A binder at this site has to satisfy the backbone hydrogen bonds of exposed strands while covering the hydrophobic side chains beside them and accommodating nearby charges. The target is an NAD(P)-binding domain-containing protein from Hypocreomycetidae, possibly a single domain of it, and the designs are variants of a 68-residue minibinder. All structures and binding outcomes here are predictions, with no experiment behind them.

Target sequence: MSPRVIIFGASGAVARAAAFEAQKRGATVFLAMRDTNKAIPGLTPEIEQERGFKRVKADLSDPKSVQDAVSESGATAAFTYIVHGVQDGLRATLDAMKKAGISHVVLLSSYTLYRHPNAKAALNSSDFIPAAHAKADGFKKGEVKLLNLGAVSDYIAPEDIGSVCGVKLVEHEAESEIVPLCGPDLLTQKEAWEIVAEATGRDLTITEISEKEFIATKKENLPGIVAHALAEYFLGDDKARYPADRYKEASANIKKYTGRDPIKLSAWIKAHKEEVFGI

Starting binder: LLKLLRKFFASFGPNESFDAVRRRLRDFVRLAKERFGEGNVSAVEVQVIDLTDDDGNPVVVSPSSLAS

The predicted pose of the binder on its target:
Amino acid sequence: MSPRVIIFGASGAVARAAAFEAQKRGATVFLAMRDTNKAIPGLTPEIEQERGFKRVKADLSDPKSVQDAVSESGATAAFTYIVHGVQDGLRATLDAMKKAGISHVVLLSSYTLYRHPNAKAALNSSDFIPAAHAKADGFKKGEVKLLNLGAVSDYIAPEDIGSVCGVKLVEHEAESEIVPLCGPDLLTQKEAWEIVAEATGRDLTITEISEKEFIATKKENLPGIVAHALAEYFLGDDKARYPADRYKEASANIKKYTGRDPIKLSAWIKAHKEEVFGI
Amino acid sequence: LLKLLRKFFASFGPNESFDAVRRRLRDFVRLAKERFGEGNVSAVEVQVIDLTDDDGNPVVVSPSSLAS
């Protein structure tokens, strides 16, 4: 019997990759969306039809809509994530999924891979996405200003995150587990931006700035608490963020679950440069 | 992205920390395990800021997109 899976947040990059992977592995995939008429970037109507993707209307903050969408789809596995600002932490929505027949959930979550006694300001964050700075004014001017050129991140692609989620939607009977993921390379910010420059053919000036200038610049567009948290991240100890044994496991999991090598930053940039950088 | 971050952090009180975000994520995984049974939950964990857009979709945010 072909597994039936429902994917919430289906217009997002991770969710799209989960849909493709689940379908590739034999699932009938239901794309749960608040607006089923919305175009999904990177997923044409032709591809959607060829893959047999089916849309259902659902809002994770509305448990009734989720119950109806699960019932309509007949899905037994769901990809979901937290919706911030919902008072009960999505308890009613999770109950609605279970009541409607979901027996396995795949969660997109955040986890700090490092454990350092003094890593108190490590927001469950690091640079997992070589996300485009297409709207960054400095990049358009050929200039990138960074706090701590030596700060290390793993630059995981959202497609690799989604692919592992798609595998777990279909192939979960062996065991449920926490699957930590990291990208294939630990890169300094300088190395990462050199890769971006090479992959885009741009001549970028990469300049290190002070913590004071970084915070002041970020506060122009972000709350001060965010600006300071970012500064703490870039100034933080990369060994605390990426303990060697944990990084080895997390970076191996993409291939372990998907059977494919993880997407390198350069390949991701080349594939997305027009969408992301407008070039 | 900046609009999403502003909307997300606008819901914070003046003293709320990123530790609160971490607690919400851990609480969500724990809640899912409570409701579905530990053996029926797969948590795929990355080091990203987990946000939702206006359509309710997950937005994976990287610090590199914020660094410039």

Each step mutates the reference, the best design so far, and is compared with it.

## Step 1: R22Q

The R22Q variant is predicted to bind no differently from the reference. In binder helix 2, arginine only grazes target A122 and N124, whereas glutamine hydrogen-bonds to N124. Binder V48 meanwhile loses contact with target F128, which may offset the new bond. R22 stays.

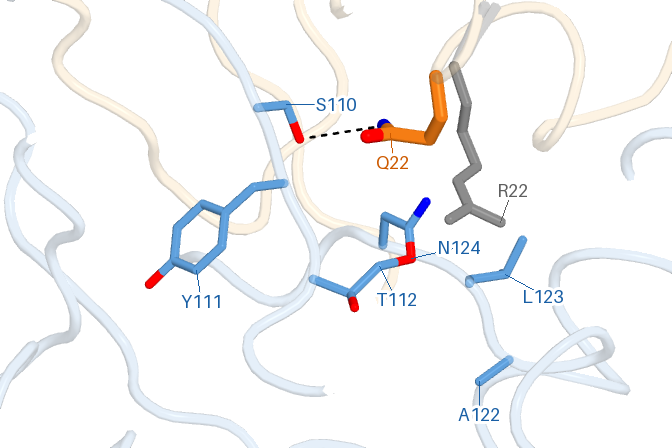
R22Q near target A122, L123 and N124, with the old side chain gray, the new one orange and target residues blue. Here and below, any dashes link polar atoms that lie close in one sampled model; a bond that most other predictions lack is treated as absent in the text.

## Step 2: F18L+F28D+I49S

In the prediction, F18L+F28D+I49S appears to compromise binding. In the reference, binder F18 and I49 both touch target L123, and F18 also reaches target V226. Binder F28 sits among target Y81, I82, L90, L94 and L107. The variant cannot be placed reliably. Burying a carboxylate in that hydrophobic cluster is a plausible cause, but the mutations are not tested separately. None is kept.

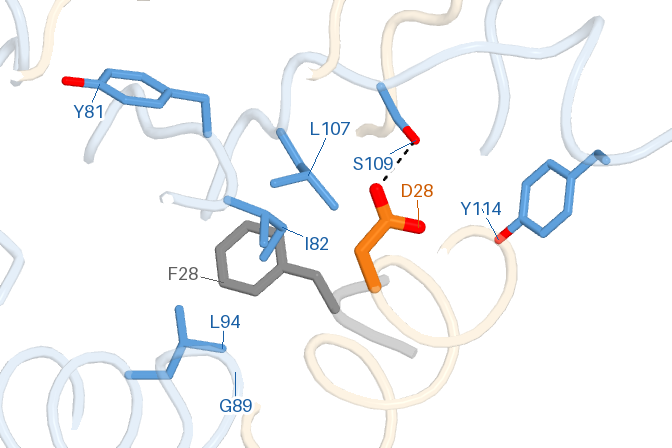
F28D among target Y81, I82, L94 and L107.

## Step 3: V46A

Taken on its own, V46A appears to favor binding in the model. This position in binder strand 1 keeps its backbone pairing with target S109 and its contact with I161, but gives up target L181 and hydrogen bonds to S110 and Y111. Elsewhere, binder E45 gains a salt bridge to target R115, and binder I49 meets target F128. The smaller side chain may let its neighbors settle better. This variant becomes the reference.

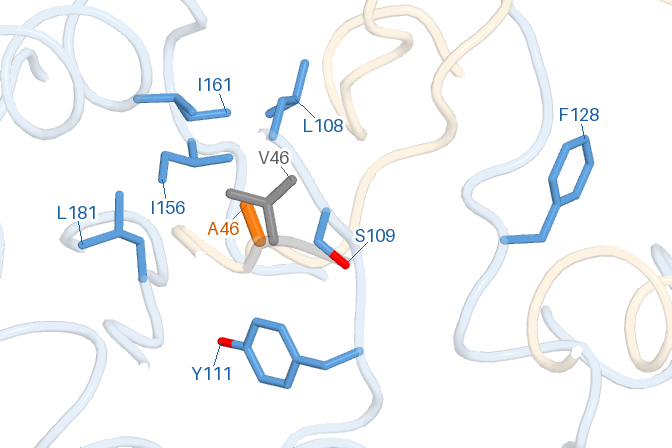
V46A with target S109, Y111, I161 and L181.

## Step 4: L31W

Predicted binding after L31W is far worse than that of the reference. The leucine, on binder helix 2, lies against target R91 and L94. With tryptophan, no dependable complex emerges, perhaps because the broad, rigid indole does not fit against this target helix. L31 is retained.

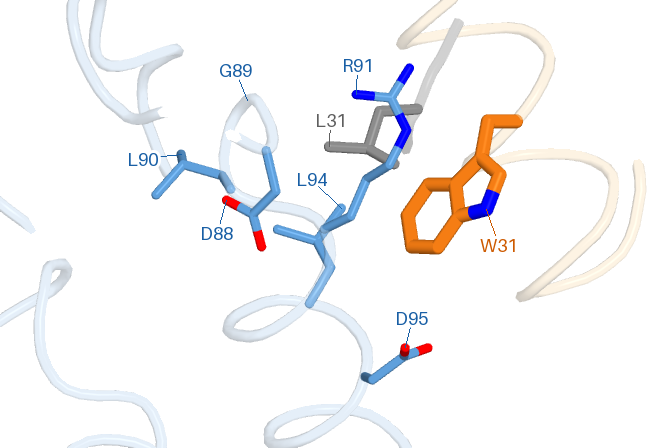
L31W beside target G89, R91 and L94.

## Step 5: E38F

The modelled interaction of the E38F variant loses strength against the reference. E38 lies in a binder loop and only brushes target E177, and the variant's placement is uncertain, so the contacts do not explain the loss. An aromatic ring may be a poor substitute for a solvated charge here. The mutation is dropped.

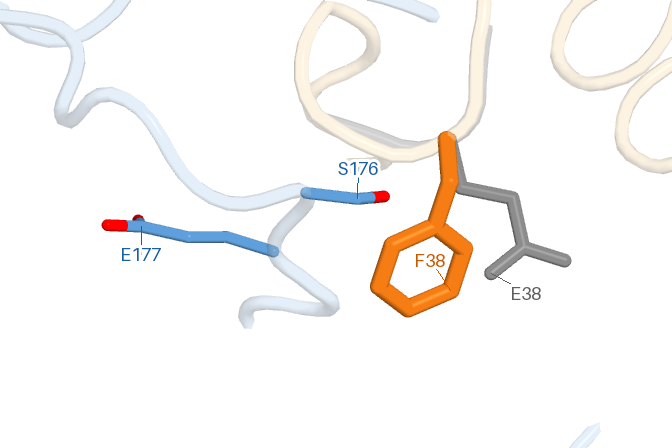
E38F near target S176 and E177.

## Step 6: L31R

The L31R variant is computed to bind about as well as the reference. Arginine gives up leucine's contact with target L94, but still lies along target R91 and adds a hydrogen bond to the backbone of target G89. Set beside tryptophan, this suggests that the position accepts a flexible chain, even a charged one, more readily than a bulky ring. The reference keeps L31.

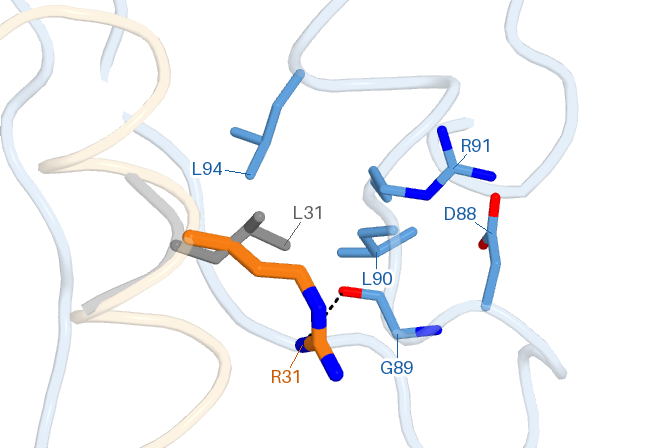
L31R beside target G89, R91 and L94.

## Step 7: T52S

As modelled, T52S appears to be neutral. Threonine in binder strand 2 makes only marginal contact with target I82 and V83, and serine makes no lasting contact, so the methyl group probably contributes little. Binder D53 gains a salt bridge to target K38, while binder R6 loses some of its contact with target N221. T52 stays.

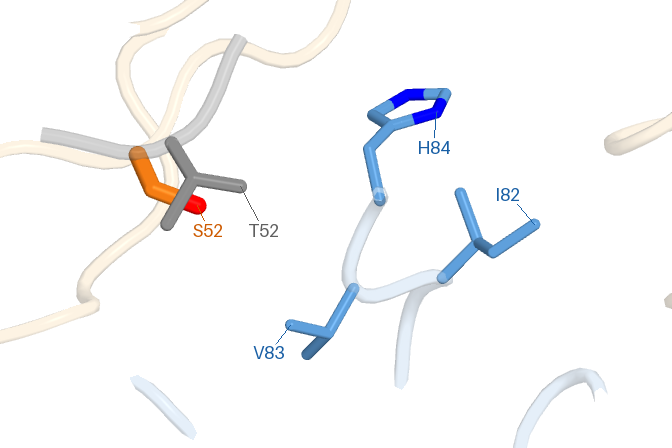
T52S near target I82, V83 and H84.

## Step 8: F9K+V29F

Taken together, F9K+V29F appears to leave predicted binding unchanged. In binder helix 1, lysine abandons the contacts that F9 makes with target F128 and V226. In helix 2, the new phenylalanine keeps valine's contact with target L107 and extends to Y114, E177 and I178. A loss on one helix may cancel a gain on the other, or both may matter little. Neither is carried forward.

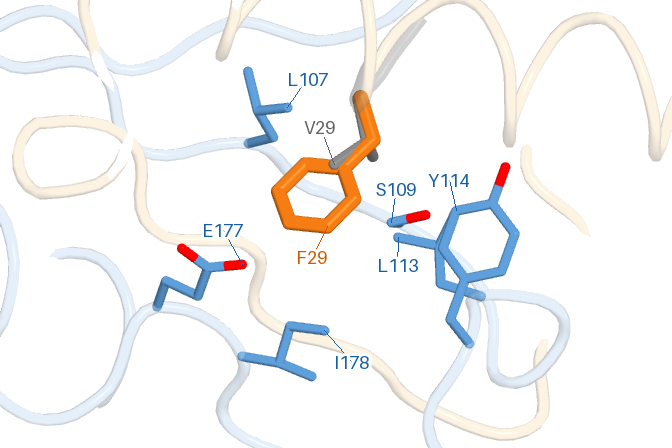
V29F with target L107, Y114, E177 and I178.

## Step 9: L25V+D50I

Computed binding after L25V+D50I is better than that of the reference. In binder strand 2, D50 rests against target L108. Isoleucine keeps that contact, adds target S109 and forms a hydrogen bond from its backbone to target H84. On binder helix 2, the shorter residue 25 trades target I82 and S110 for S109. Replacing a charge next to a leucine with hydrocarbon could explain the gain, though neither mutation is isolated. Both enter the reference.

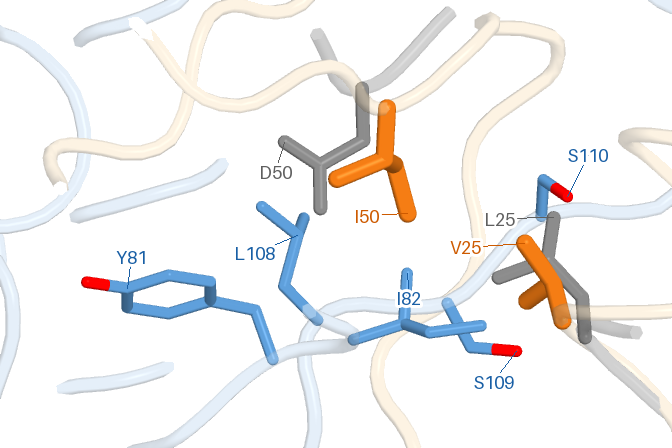
D50I and L25V with target I82, L108, S109 and S110.

## Step 10: V29E

The interaction made by the V29E variant is predicted to gain strength over the reference. Like valine, glutamate leans on target L107 from binder helix 2, but it also reaches target S109 and hydrogen-bonds to it. Its methylenes probably preserve the nonpolar contact while its tip finds a polar partner, which valine and phenylalanine side chains cannot do. E29 is carried forward.

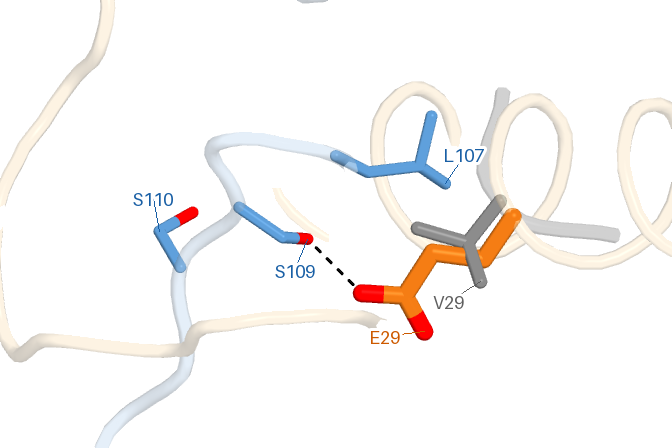
V29E with target L107, S109 and S110.

## Step 11: V41A+V44Y+P58L

The V41A+V44Y+P58L variant is predicted to be a far weaker binder than the reference. In binder strand 1, V41 covers target L107, while V44 pairs with the backbone of target L107 and S109 and fits against V164, C165 and L181. Binder P58, in strand 3, contacts target G9, Y81 and L108.

The variant has no trustworthy bound structure. Tyrosine may overfill the valine's space and disturb strand pairing, but shortening residue 41 or removing the rigid proline could also be responsible. All three are discarded.

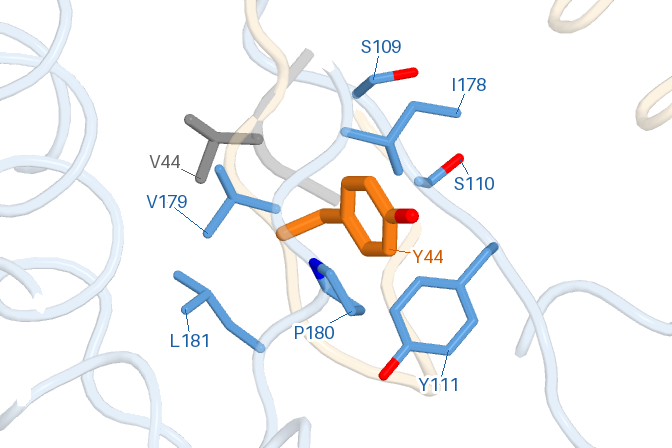
V44Y laid onto the earlier design's pose, near target S109, Y111, V179 and L181.

## Step 12: L4A+E16F+K33R

In the calculation, L4A+E16F+K33R appears to boost binding. In a binder loop, E16 hardly reaches target I225, whereas phenylalanine settles on target V226 and A229, a nonpolar helix surface suited to a ring. On binder helix 2, residue 33 exchanges a glancing contact with target I178 for a hydrogen bond to the backbone of target E177. Binder residue 4 has no stable target contact in either form. The new contacts are plausible contributors, but their shares are unknown. All three mutations join the reference.

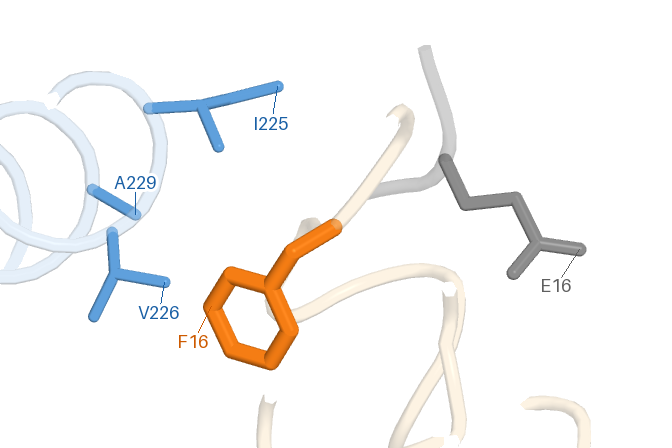
E16F beside target I225, V226 and A229.

## Step 13: R22F

By itself, R22F appears to be binding-neutral in the model. Arginine now rests on target L123, and the ring moves to target Y111 and S126 instead. Binder Q47 loses its packing against target S126 and its backbone pairing with target D127, so contacts seem to be redistributed without net benefit. The reference is unchanged.

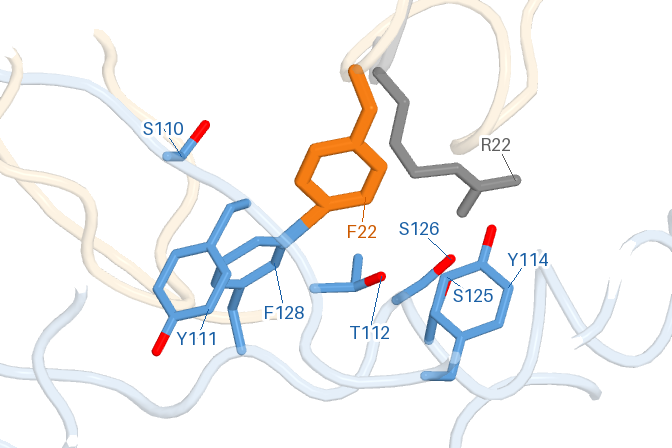
R22F with target Y111, S125, S126 and F128.

## Step 14: R22M+E45T+S64Q

Expected binding after R22M+E45T+S64Q is on par with that of the reference. Binder residue 22 shifts from target L123 to S110 and Y111. Threonine at binder position 45 loses the salt bridge to target R115 but preserves backbone pairing with target V179 and L181. In binder helix 3, S64 only skims the surface, while glutamine hydrogen-bonds to target S153 and contacts Y155, Y233 and F234. Gains and losses may balance, and the set is not adopted.

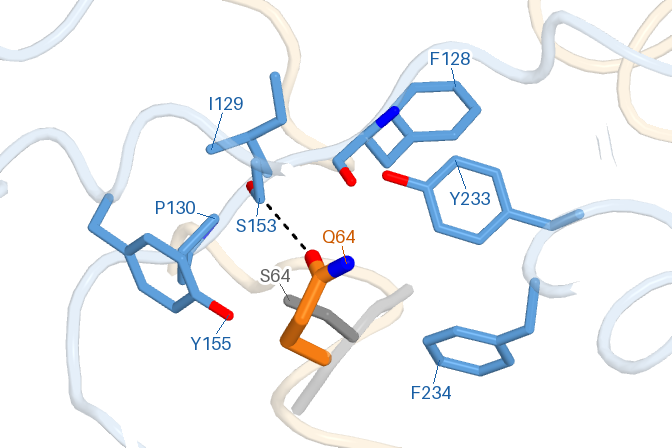
S64Q with target S153, Y155, Y233 and F234.

## What the target wants

The best design is the reference from step 12, which carries L4A+E16F+L25V+V29E+K33R+V46A+D50I. It is predicted to bind far better than the start, and its interface is modelled with confidence.

Final binder: LLKALRKFFASFGPNFSFDAVRRRVRDFERLARERFGEGNVSAVEAQVIILTDDDGNPVVVSPSSLAS

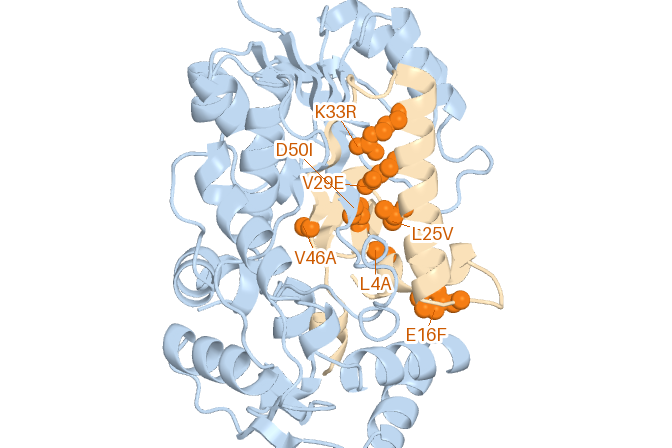
The final complex, with the target pale blue, the binder pale orange and side chains that differ from the start as orange spheres.

The predictions favor a binder whose residues 40 to 46 pair with the target backbone along V105 to Y111 and E177 to L181. Compact side chains suit this strand, with valine at 41 and 44 and alanine at 46. Binder F28, L31 and F36 cover the hydrophobic surface around target L90, L94 and V105, while binder I50 and P58 lie against target L108.

The favored design also has an aromatic ring at binder position 16 for target V226 and A229, glutamate at 29 for target S109, and arginine at 33 for the backbone of target E177. Of these three, only the glutamate is tested alone. Binder position 22 tolerates varied side chains, and position 52 accepts serine or threonine.

The predictions argue against tryptophan at binder position 31 and phenylalanine at 38. Less directly, because the evidence comes from combined mutations, they also discourage a charge at 28 and a bulky ring at 44.